# Side-chain changes in a minibinder against chaperone NapD

The target is the chaperone NapD from Desulfuromonadia, or possibly one domain of it.

Target sequence: MPVSGVVITCVDGCAQDVAQRIAAFDGVEVHGVLPDGQIVAVLEADTVDGEVQMFAGFHEVEGVVAVRLAYHHFDDTEQLPS

Starting binder sequence: SKKRILGRFLKRAQAVIYMAKQYKKFPGEEKYKYLAEAFAKAFYRKLAKYLSKKNKKVILKFIKGKGKDYDELVKVAEDAIEDAKKLFN

Here is the predicted structure of the unmutated complex.
Amino acid sequence: MPVSGVVITCVDGCAQDVAQRIAAFDGVEVHGVLPDGQIVAVLEADTVDGEVQMFAGFHEVEGVVAVRLAYHHFDDTEQLPS
Amino acid sequence: SKKRILGRFLKRAQAVIYMAKQYKKFPGEEKYKYLAEAFAKAFYRKLAKYLSKKNKKVILKFIKGKGKDYDELVKVAEDAIEDAKKLFN
Repeated sequence: MPVSGVVITCVDGCAQDVAQRIAAFDGVEVHGVLPDGQIVAVLEADTVDGEVQMFAGFHEVEGVVAVRLAYHHFDDTEQLPS
Repeated sequence: SKKRILGRFLKRAQAVIYMAKQYKKFPGEEKYKYLAEAFAKAFYRKLAKYLSKKNKKVILKFIKGKGKDYDELVKVAEDAIEDAKKLFN
């Protein structure tokens, strides 16, 4: 089971709404919102494809500017596109 | 199976170690503190039954945001890896 750490950058003033939307994804744990408005979350899926779909889903949430993969544990030949 | 459980243990413990070391290197970057705490929580939720009582107490402190000694967190995660190797070998 892959596990990844993400940092999500939001439109100013949107962090709490975005955090709620991100927390609704299955296999996602929102840890908190940083003082600068970035959201810290851990995501876990059964497969690499599941993580990729989840990552793409985060980009679709209104108010999300960027999703950065701060940590992942894959083979060196598999990486999420950014 | 034993191999799969050990793999899950190592991946989650390594994530804790990595983020704790990143925060020690860049203590002004609170995202690394939050990620270390988040991975400690993810580790505990999945693998708590394989942890010693000692290691559980330390990890719970970091999950609650009350942990201050990131060298201790690294040591506990490293000890957890060694304990898991003994259980699954």

All structures, and all judgments of how a change affects binding, are computed rather than measured.

## The target's strands and their margins

The first mutant carries the binder changes Ala15→Met, Ala38→Val and Phe39→Lys, and is predicted to destabilize the complex severely. In the starting binder, Phe39 on helix 2 covers target Val3, Ser4, Gly5, Val42 and Tyr71. Ala38 meets target His31, and Ala15 on helix 1 meets target Tyr71. The mutant cannot be placed reliably, so its contacts are unknown. A charge on this largely nonpolar patch and crowding at either alanine site are plausible causes. The starting design remains the running best.

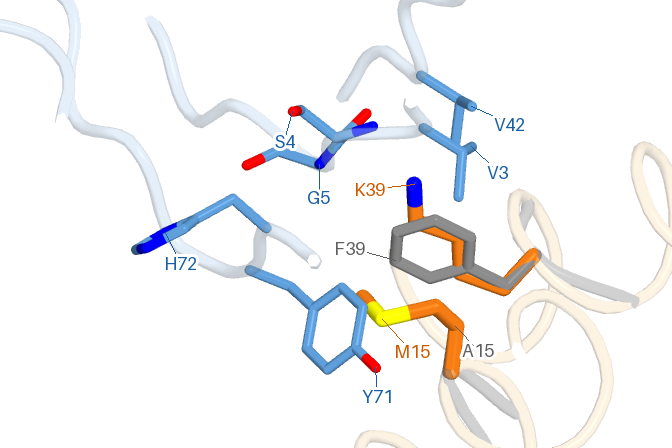
Phe39→Lys and Ala15→Met overlaid on the earlier pose near target Val3, Val42 and Tyr71, with old side chains gray, new ones orange and target residues blue. Dashes in these pictures mark polar contacts in a single prediction; the discussion ignores those that don't recur across predictions.

With Lys11→Ala, Ala42→Leu and Arg45→Lys, predicted affinity rises. Binder position 11 still touches target His73, and Lys45 preserves the salt bridge to target Glu29. Leu42 reaches target Glu44, whereas alanine had no consistent partner. Binder Arg8 and Ala38 also gain packing against target Met1 and Val42, respectively. Leucine may fill unused space, although its contribution is not isolated. All three changes enter the running best.

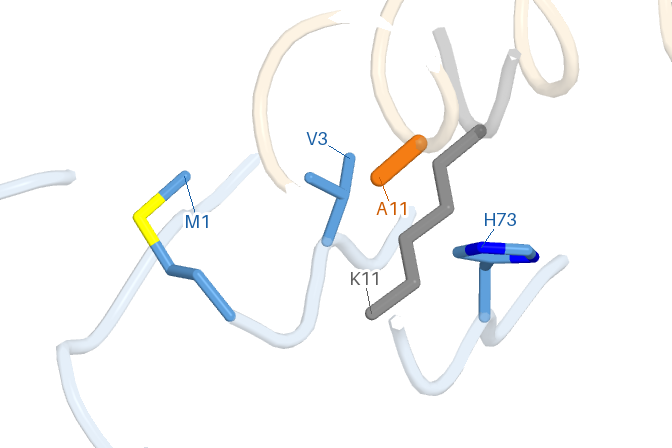
Lys11→Ala beside target Met1, Val3 and His73.

Glu30→Leu together with Glu72→Leu is predicted to stabilize the complex. On helix 2, Glu30 only grazes target Leu34, while its replacement rests against target Pro35. A hydrocarbon side chain probably suits these nonpolar loop residues better than a carboxylate. Binder position 72, on helix 4, has no persistent target contact in either form. Both leucines are carried forward.

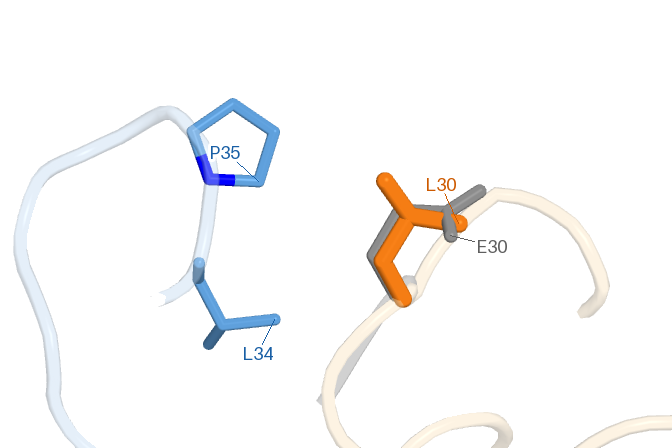
Glu30→Leu next to target Leu34 and Pro35.

## Around target Glu29 and His31

Predicted affinity falls for the mutant combining Arg8→Asn, Glu37→Ile and Lys41→Gly. Binder position 8 trades packing on target Met1 for a hydrogen bond to its backbone, while position 37 trades a hydrogen bond to target His31 for packing. Gly41 gives up both the packing and the salt bridge that lysine made with target Glu29. That loss, along with glycine's low helix propensity, may outweigh relief of a like-charge approach between binder Lys31 and target Arg68. The running best is unchanged.

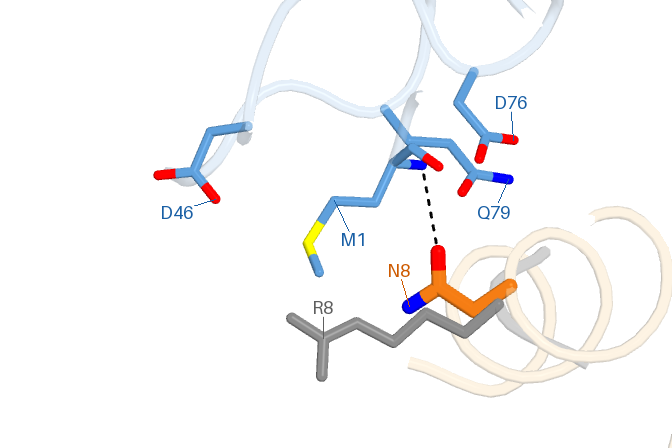
Arg8→Asn among target Met1, Asp46, Asp76 and Gln79.

The combination of Glu37→Ile, Leu47→Asn and Leu72→Glu raises predicted affinity. Ile37 again lies against target His31 in place of the hydrogen bond, and binder positions 47 and 72 have no lasting target contact before or after. Binder Lys41 exchanges its salt bridge with target Glu29 for a hydrogen bond to the backbone of target Val30, and Leu42 gains contact with target Glu29. Binder Lys31 and Ala38 lose their packing on target Val7 and His31, respectively. These mixed shifts do not clearly explain the gain. The mutant becomes the running best, with position 72 back at its original glutamate.

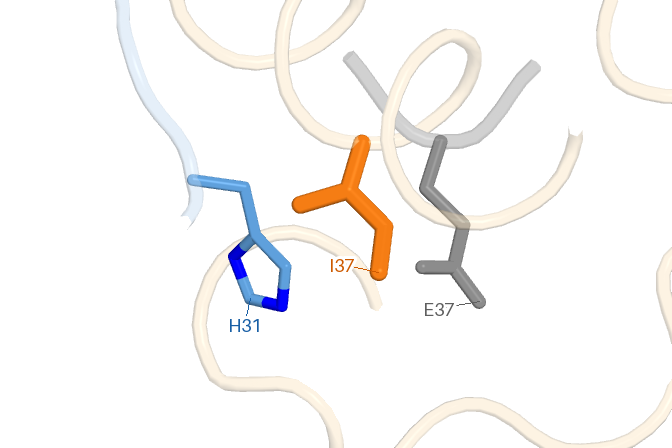
Glu37→Ile facing target His31.

When Tyr34→Met, Ile37→Thr and Lys41→Phe are made together, predicted affinity falls sharply. Binder Tyr34 spans target His31, Gly32, Leu34 and Val40, and methionine retains all but the histidine, which Thr37 scarcely reaches. Phe41 still meets target Glu29 but cannot hydrogen-bond to target Val30. Binder Leu42 also loses target Glu29 and Val42, although Lys31 and Ala38 recover their earlier packing. Thinner coverage of this edge is a likely cause, and the changes are dropped.

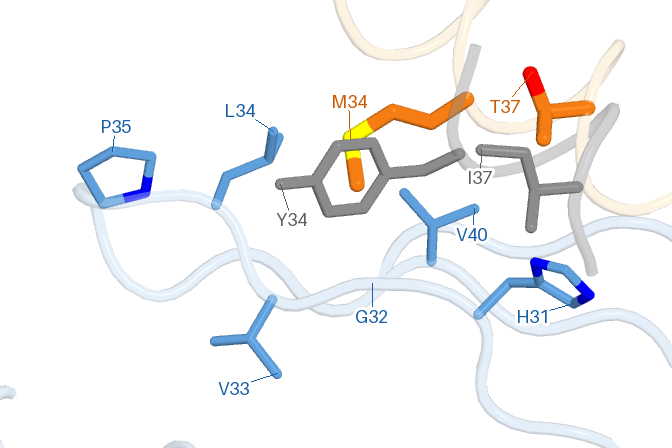
Tyr34→Met and Ile37→Thr with target His31, Gly32, Leu34 and Val40.

## Across target Val42, Glu44 and Tyr71

A mutant bearing Ala15→Leu, Leu42→Phe and Lys46→Val is predicted to destabilize the complex greatly. In the running best, Ala15 sits against target Tyr71, Leu42 lies on target Glu29 and Val42, and Lys46 brushes target Glu44. No dependable arrangement emerges for the mutant. Position 15 has again received a larger side chain, suggesting limited room there, but the bulky ring at 42 or the lost charge at 46 could also contribute. None is kept.

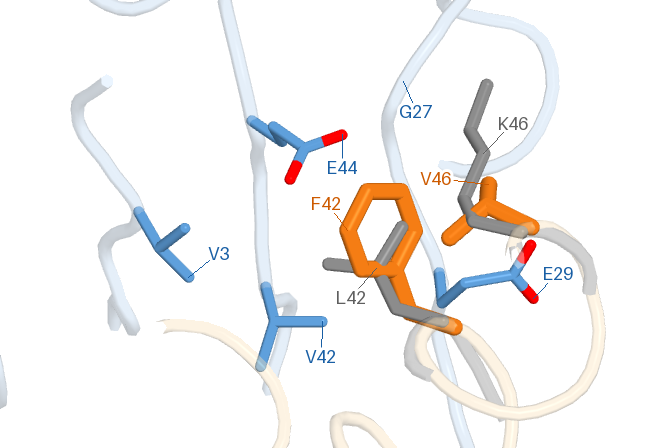
Leu42→Phe and Lys46→Val superimposed on the earlier pose, near target Glu29, Val42 and Glu44.

Arg8→Gln, Ile37→Arg and Phe39→His bring a large fall in predicted affinity. Gln8 stays on target Met1 but lacks arginine's salt bridge to target Asp46. Arg37 both touches and hydrogen-bonds to target His31. Of the broad patch under binder Phe39, His39 retains only target Val42, so the smaller, more polar ring appears to be a poor substitute. Some packing is gained elsewhere, but binder Tyr34 loses target Gly32, and Lys41 loses target Glu29 and Val30. The running best stands.

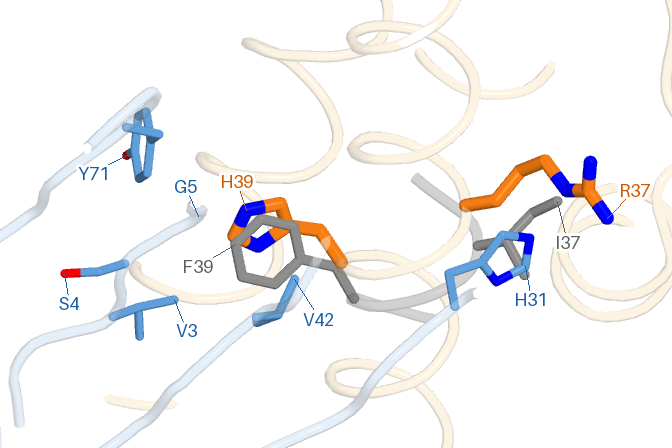
Phe39→His and Ile37→Arg with target Val3, His31, Val42 and Tyr71.

For Tyr18→Leu, Leu35→Met and Ala38→His, the prediction is a strongly destabilized complex. The changed residues' own contacts do not explain this. Leu18 keeps target Tyr71, Met35 extends from target Gly5 and Val40 to Val6, Val42 and Ala70, and His38 keeps target Val42 while adding packing and a hydrogen bond to target His31. However, binder Tyr34 loses target Gly32 and Val40, and Ile37 loses target His31. A histidine in alanine's place may displace these neighbors. The mutant is set aside.

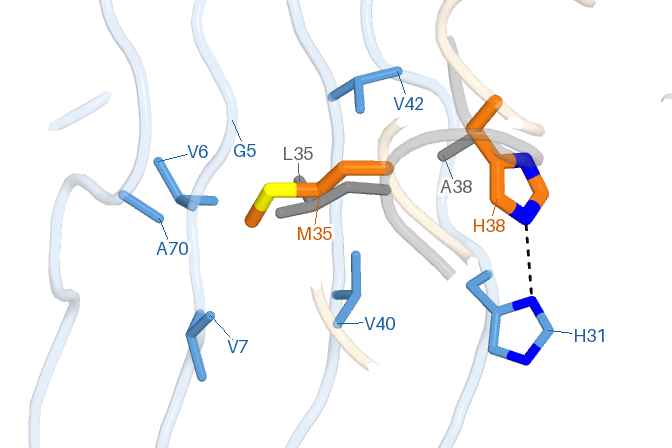
Leu35→Met and Ala38→His near target Gly5, His31, Val40, Val42 and Ala70.

Pairing Arg12→Pro with Tyr18→Gln lowers predicted affinity. Gln18 remains against target Tyr71, but Pro12 only skims target Val3 and Glu44, whereas arginine packed against that glutamate and formed a salt bridge with it. Binder Lys46 takes up a bridge to target Glu44, and Ala11 and Leu42 add packing, evidently without compensating. Proline may also distort helix 1, since it lacks a backbone amide hydrogen. Neither change is retained.

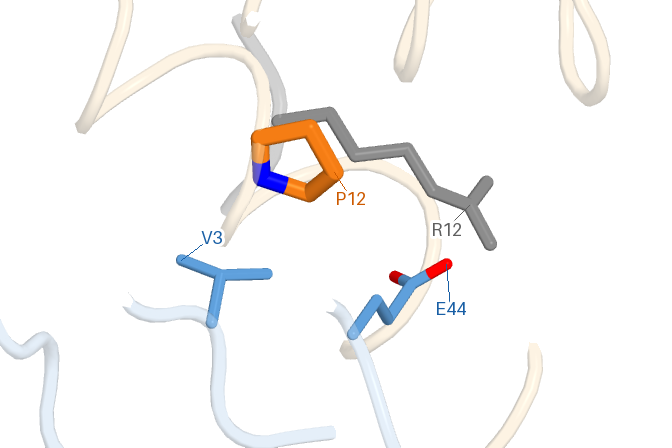
Arg12→Pro beside target Val3 and Glu44.

Predicted affinity falls steeply with Arg8→Leu and Ala15→Leu. The first change removes the charge that pairs with target Asp46, at a site that also touches target Met1. The second enlarges the side chain facing target Tyr71. The modelled complex is too uncertain for new contacts to be read. Every mutant enlarging binder Ala15 shares this result, which is consistent with crowding, although none changes it alone. The running best stays as it is.

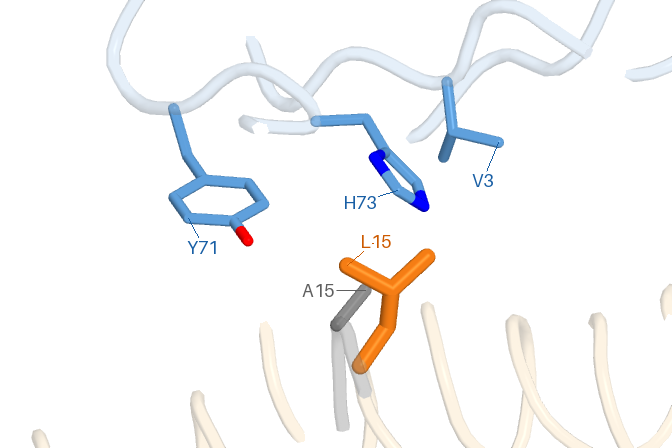
Ala15→Leu among target Val3, Tyr71 and His73.

## The surface at target Gly5 and its surroundings

Arg8→Asn with Leu35→Phe is predicted to stabilize the complex. Binder Leu35 touches target Gly5 and Val40, and phenylalanine additionally reaches target Val6, Val7, Val42 and Ala70. Because glycine has no side chain, it plausibly leaves a hollow that a flat ring can fill. Asn8 keeps target Met1 without the bridge to target Asp46. Elsewhere, binder Leu42 and Lys46 engage target Glu44, while Phe39 loses target Gly5 and Lys41 loses its hydrogen bond to target Val30. The ring is the likelier source of the gain, and both changes join the running best.

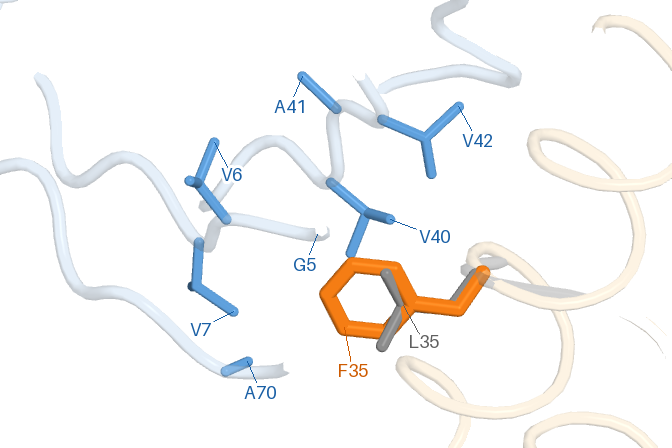
Leu35→Phe over target Gly5, Val6, Val7, Val40, Val42 and Ala70.

On making Arg12→Ala and Leu30→His, predicted affinity falls far below that of the running best. Alanine cannot reproduce the salt bridge to target Glu44, and histidine puts a polar ring where leucine met target Pro35. The mutant has no trustworthy binding geometry, so weakening at either site is only an inference. Both changes are discarded.

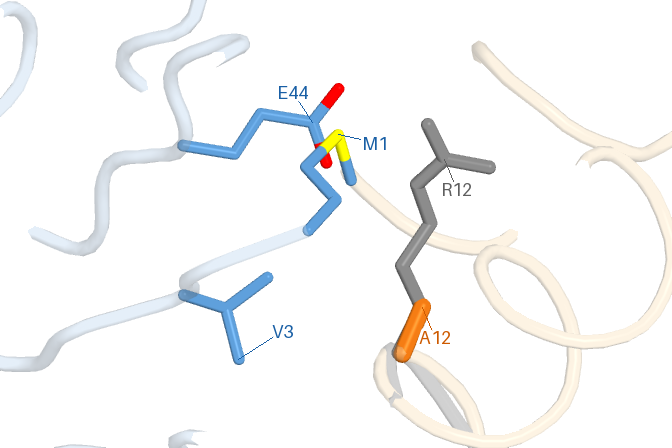
Arg12→Ala overlaid on the earlier pose, with target Met1, Val3 and Glu44.

The changes Leu30→Glu and Phe35→Leu restore two starting residues and are predicted to destabilize the complex. Glu30 leaves target Pro35 and again merely grazes target Leu34. Leu35 covers just target Gly5 and Val40, although binder Phe39 regains that glycine. The result supports the value of Leu30 and Phe35 as a pair without separating their shares, and both stay in the running best.

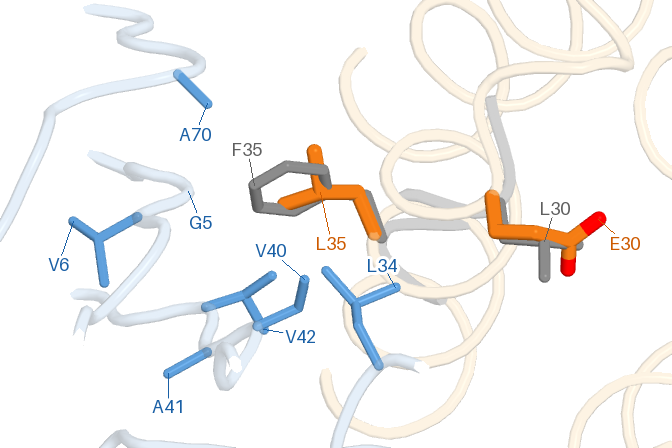
Phe35→Leu and Leu30→Glu near target Gly5, Leu34, Val40 and Ala70.

Together, Phe35→His, Phe39→Ser and Leu42→Ser lower predicted affinity drastically. These binder positions form a nonpolar stripe along helix 2, with Phe35 over the region of target Gly5, Phe39 on target Ser4, Val42 and Tyr71, and Leu42 on target Glu29, Val42 and Glu44. The mutant cannot be positioned with confidence. Smaller, polar replacements presumably bury too little hydrophobic surface, and they are not carried forward.

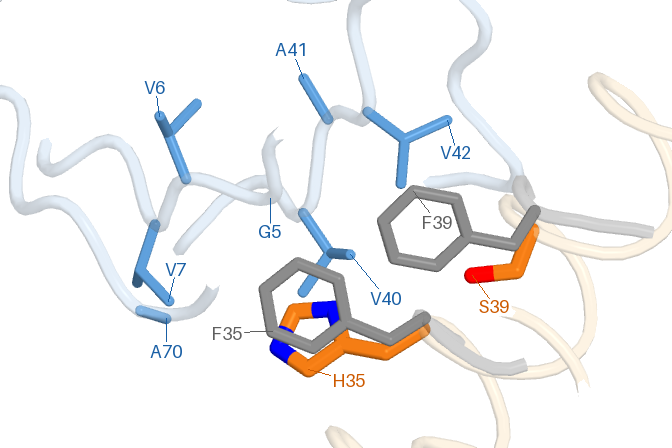
Phe35→His and Phe39→Ser superimposed on the earlier pose, over target Gly5, Val7, Val40 and Val42.

## Helix 1 and the flanks of the interface

The set Arg4→Asn, Met19→Tyr and Leu42→Ala is predicted to destabilize the complex severely. Beforehand, Arg4 has only a glancing contact with target Gln79, Met19 leans on target Tyr71, and Leu42 spans target Glu29, Val42 and Glu44. The new contacts cannot be assigned reliably. Alanine probably leaves a gap at 42, and a rigid ring at 19 may fit less easily than flexible methionine. The running best is retained.

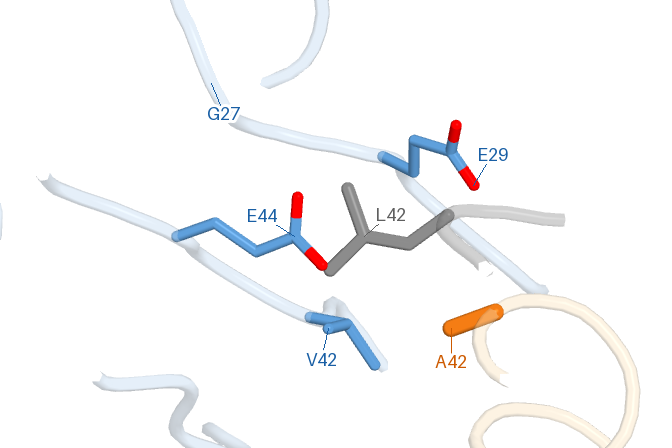
Leu42→Ala beside target Gly27, Glu29, Val42 and Glu44.

With Lys3→Asn and Ile37→Leu, predicted affinity is essentially unchanged. Asn3 touches target Leu80, where lysine had no regular partner, and Leu37 rests on target His31 as isoleucine did. Binder Lys41 regains its salt bridge to target Glu29. The added contacts bring no evident net benefit, and either aliphatic side chain seems acceptable at 37. The mutant does not replace the running best.

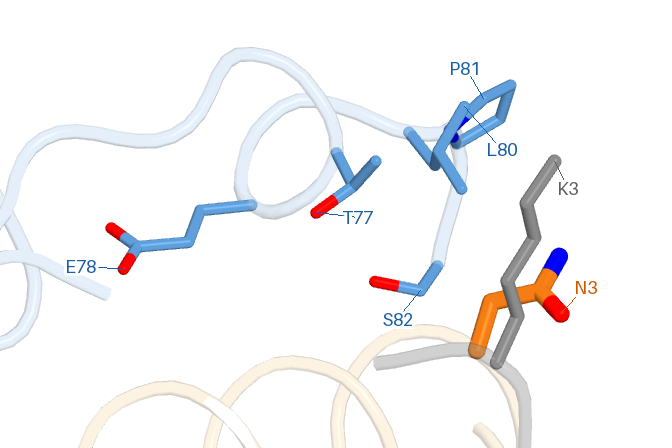
Lys3→Asn near target Glu78, Leu80 and Pro81.

Met19→Trp combined with Tyr34→His produces a steep fall in predicted affinity. Tryptophan adds considerable bulk where methionine met target Tyr71, while histidine offers a smaller ring to target His31, Gly32, Leu34 and Val40. With no credible placement for the mutant, crowding at 19 cannot be distinguished from lost coverage at 34. Neither change is adopted.

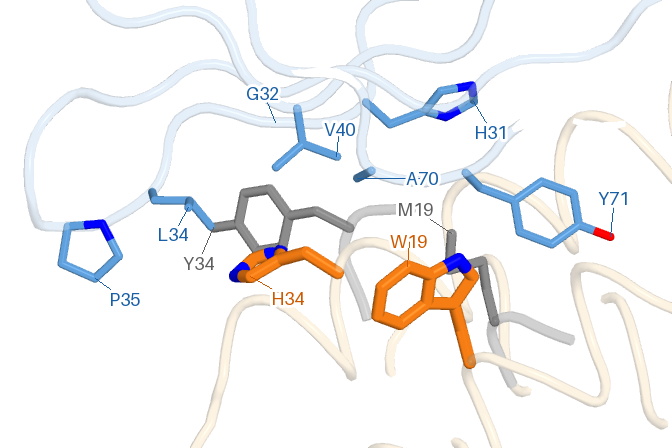
Tyr34→His and Met19→Trp with target His31, Gly32, Leu34, Val40 and Tyr71.

## The whole interface

The overall best design is the mutant that introduced Arg8→Asn and Leu35→Phe together. It also inherits Lys11→Ala, Glu30→Leu, Glu37→Ile, Ala42→Leu, Arg45→Lys and Leu47→Asn. Its predicted affinity is far above that of the start, and its interface is modelled with confidence.

Final binder sequence: SKKRILGNFLARAQAVIYMAKQYKKFPGELKYKYFAIAFAKLFYKKNAKYLSKKNKKVILKFIKGKGKDYDELVKVAEDAIEDAKKLFN

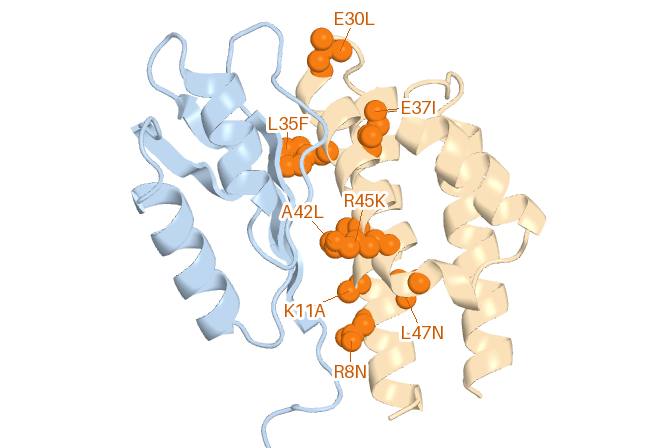
The final complex, with the target pale blue, the binder pale orange and side chains that differ from the start as orange spheres.

The predictions favor a hydrophobic helix face laid across the target's strands. Binder Phe35 covers target Gly5 and the surrounding valines, Phe39 joins target Val42 and Tyr71, and Leu42 extends the stripe toward target Glu29 and Glu44. Toward the target loop from His31 to Pro35, they favor binder Tyr34, a nonpolar Leu30, and isoleucine or leucine at 37. Binder Ala15, Tyr18 and Met19 gather around target Tyr71.

At the margins, the favored design presents positive side chains, with Arg12 and Lys46 facing target Glu44, and Lys41 and Lys45 facing target Glu29. The salt bridge from binder position 8 appears dispensable.

The predictions disfavor enlarging binder Ala15 or Ala38, placing aromatic rings at 19, shrinking Tyr34, making 35 or 39 polar, and replacing Arg12 or Lys41 with uncharged residues, including helix-disrupting proline and glycine. Because every mutant combines changes, these preferences for individual positions remain inferences.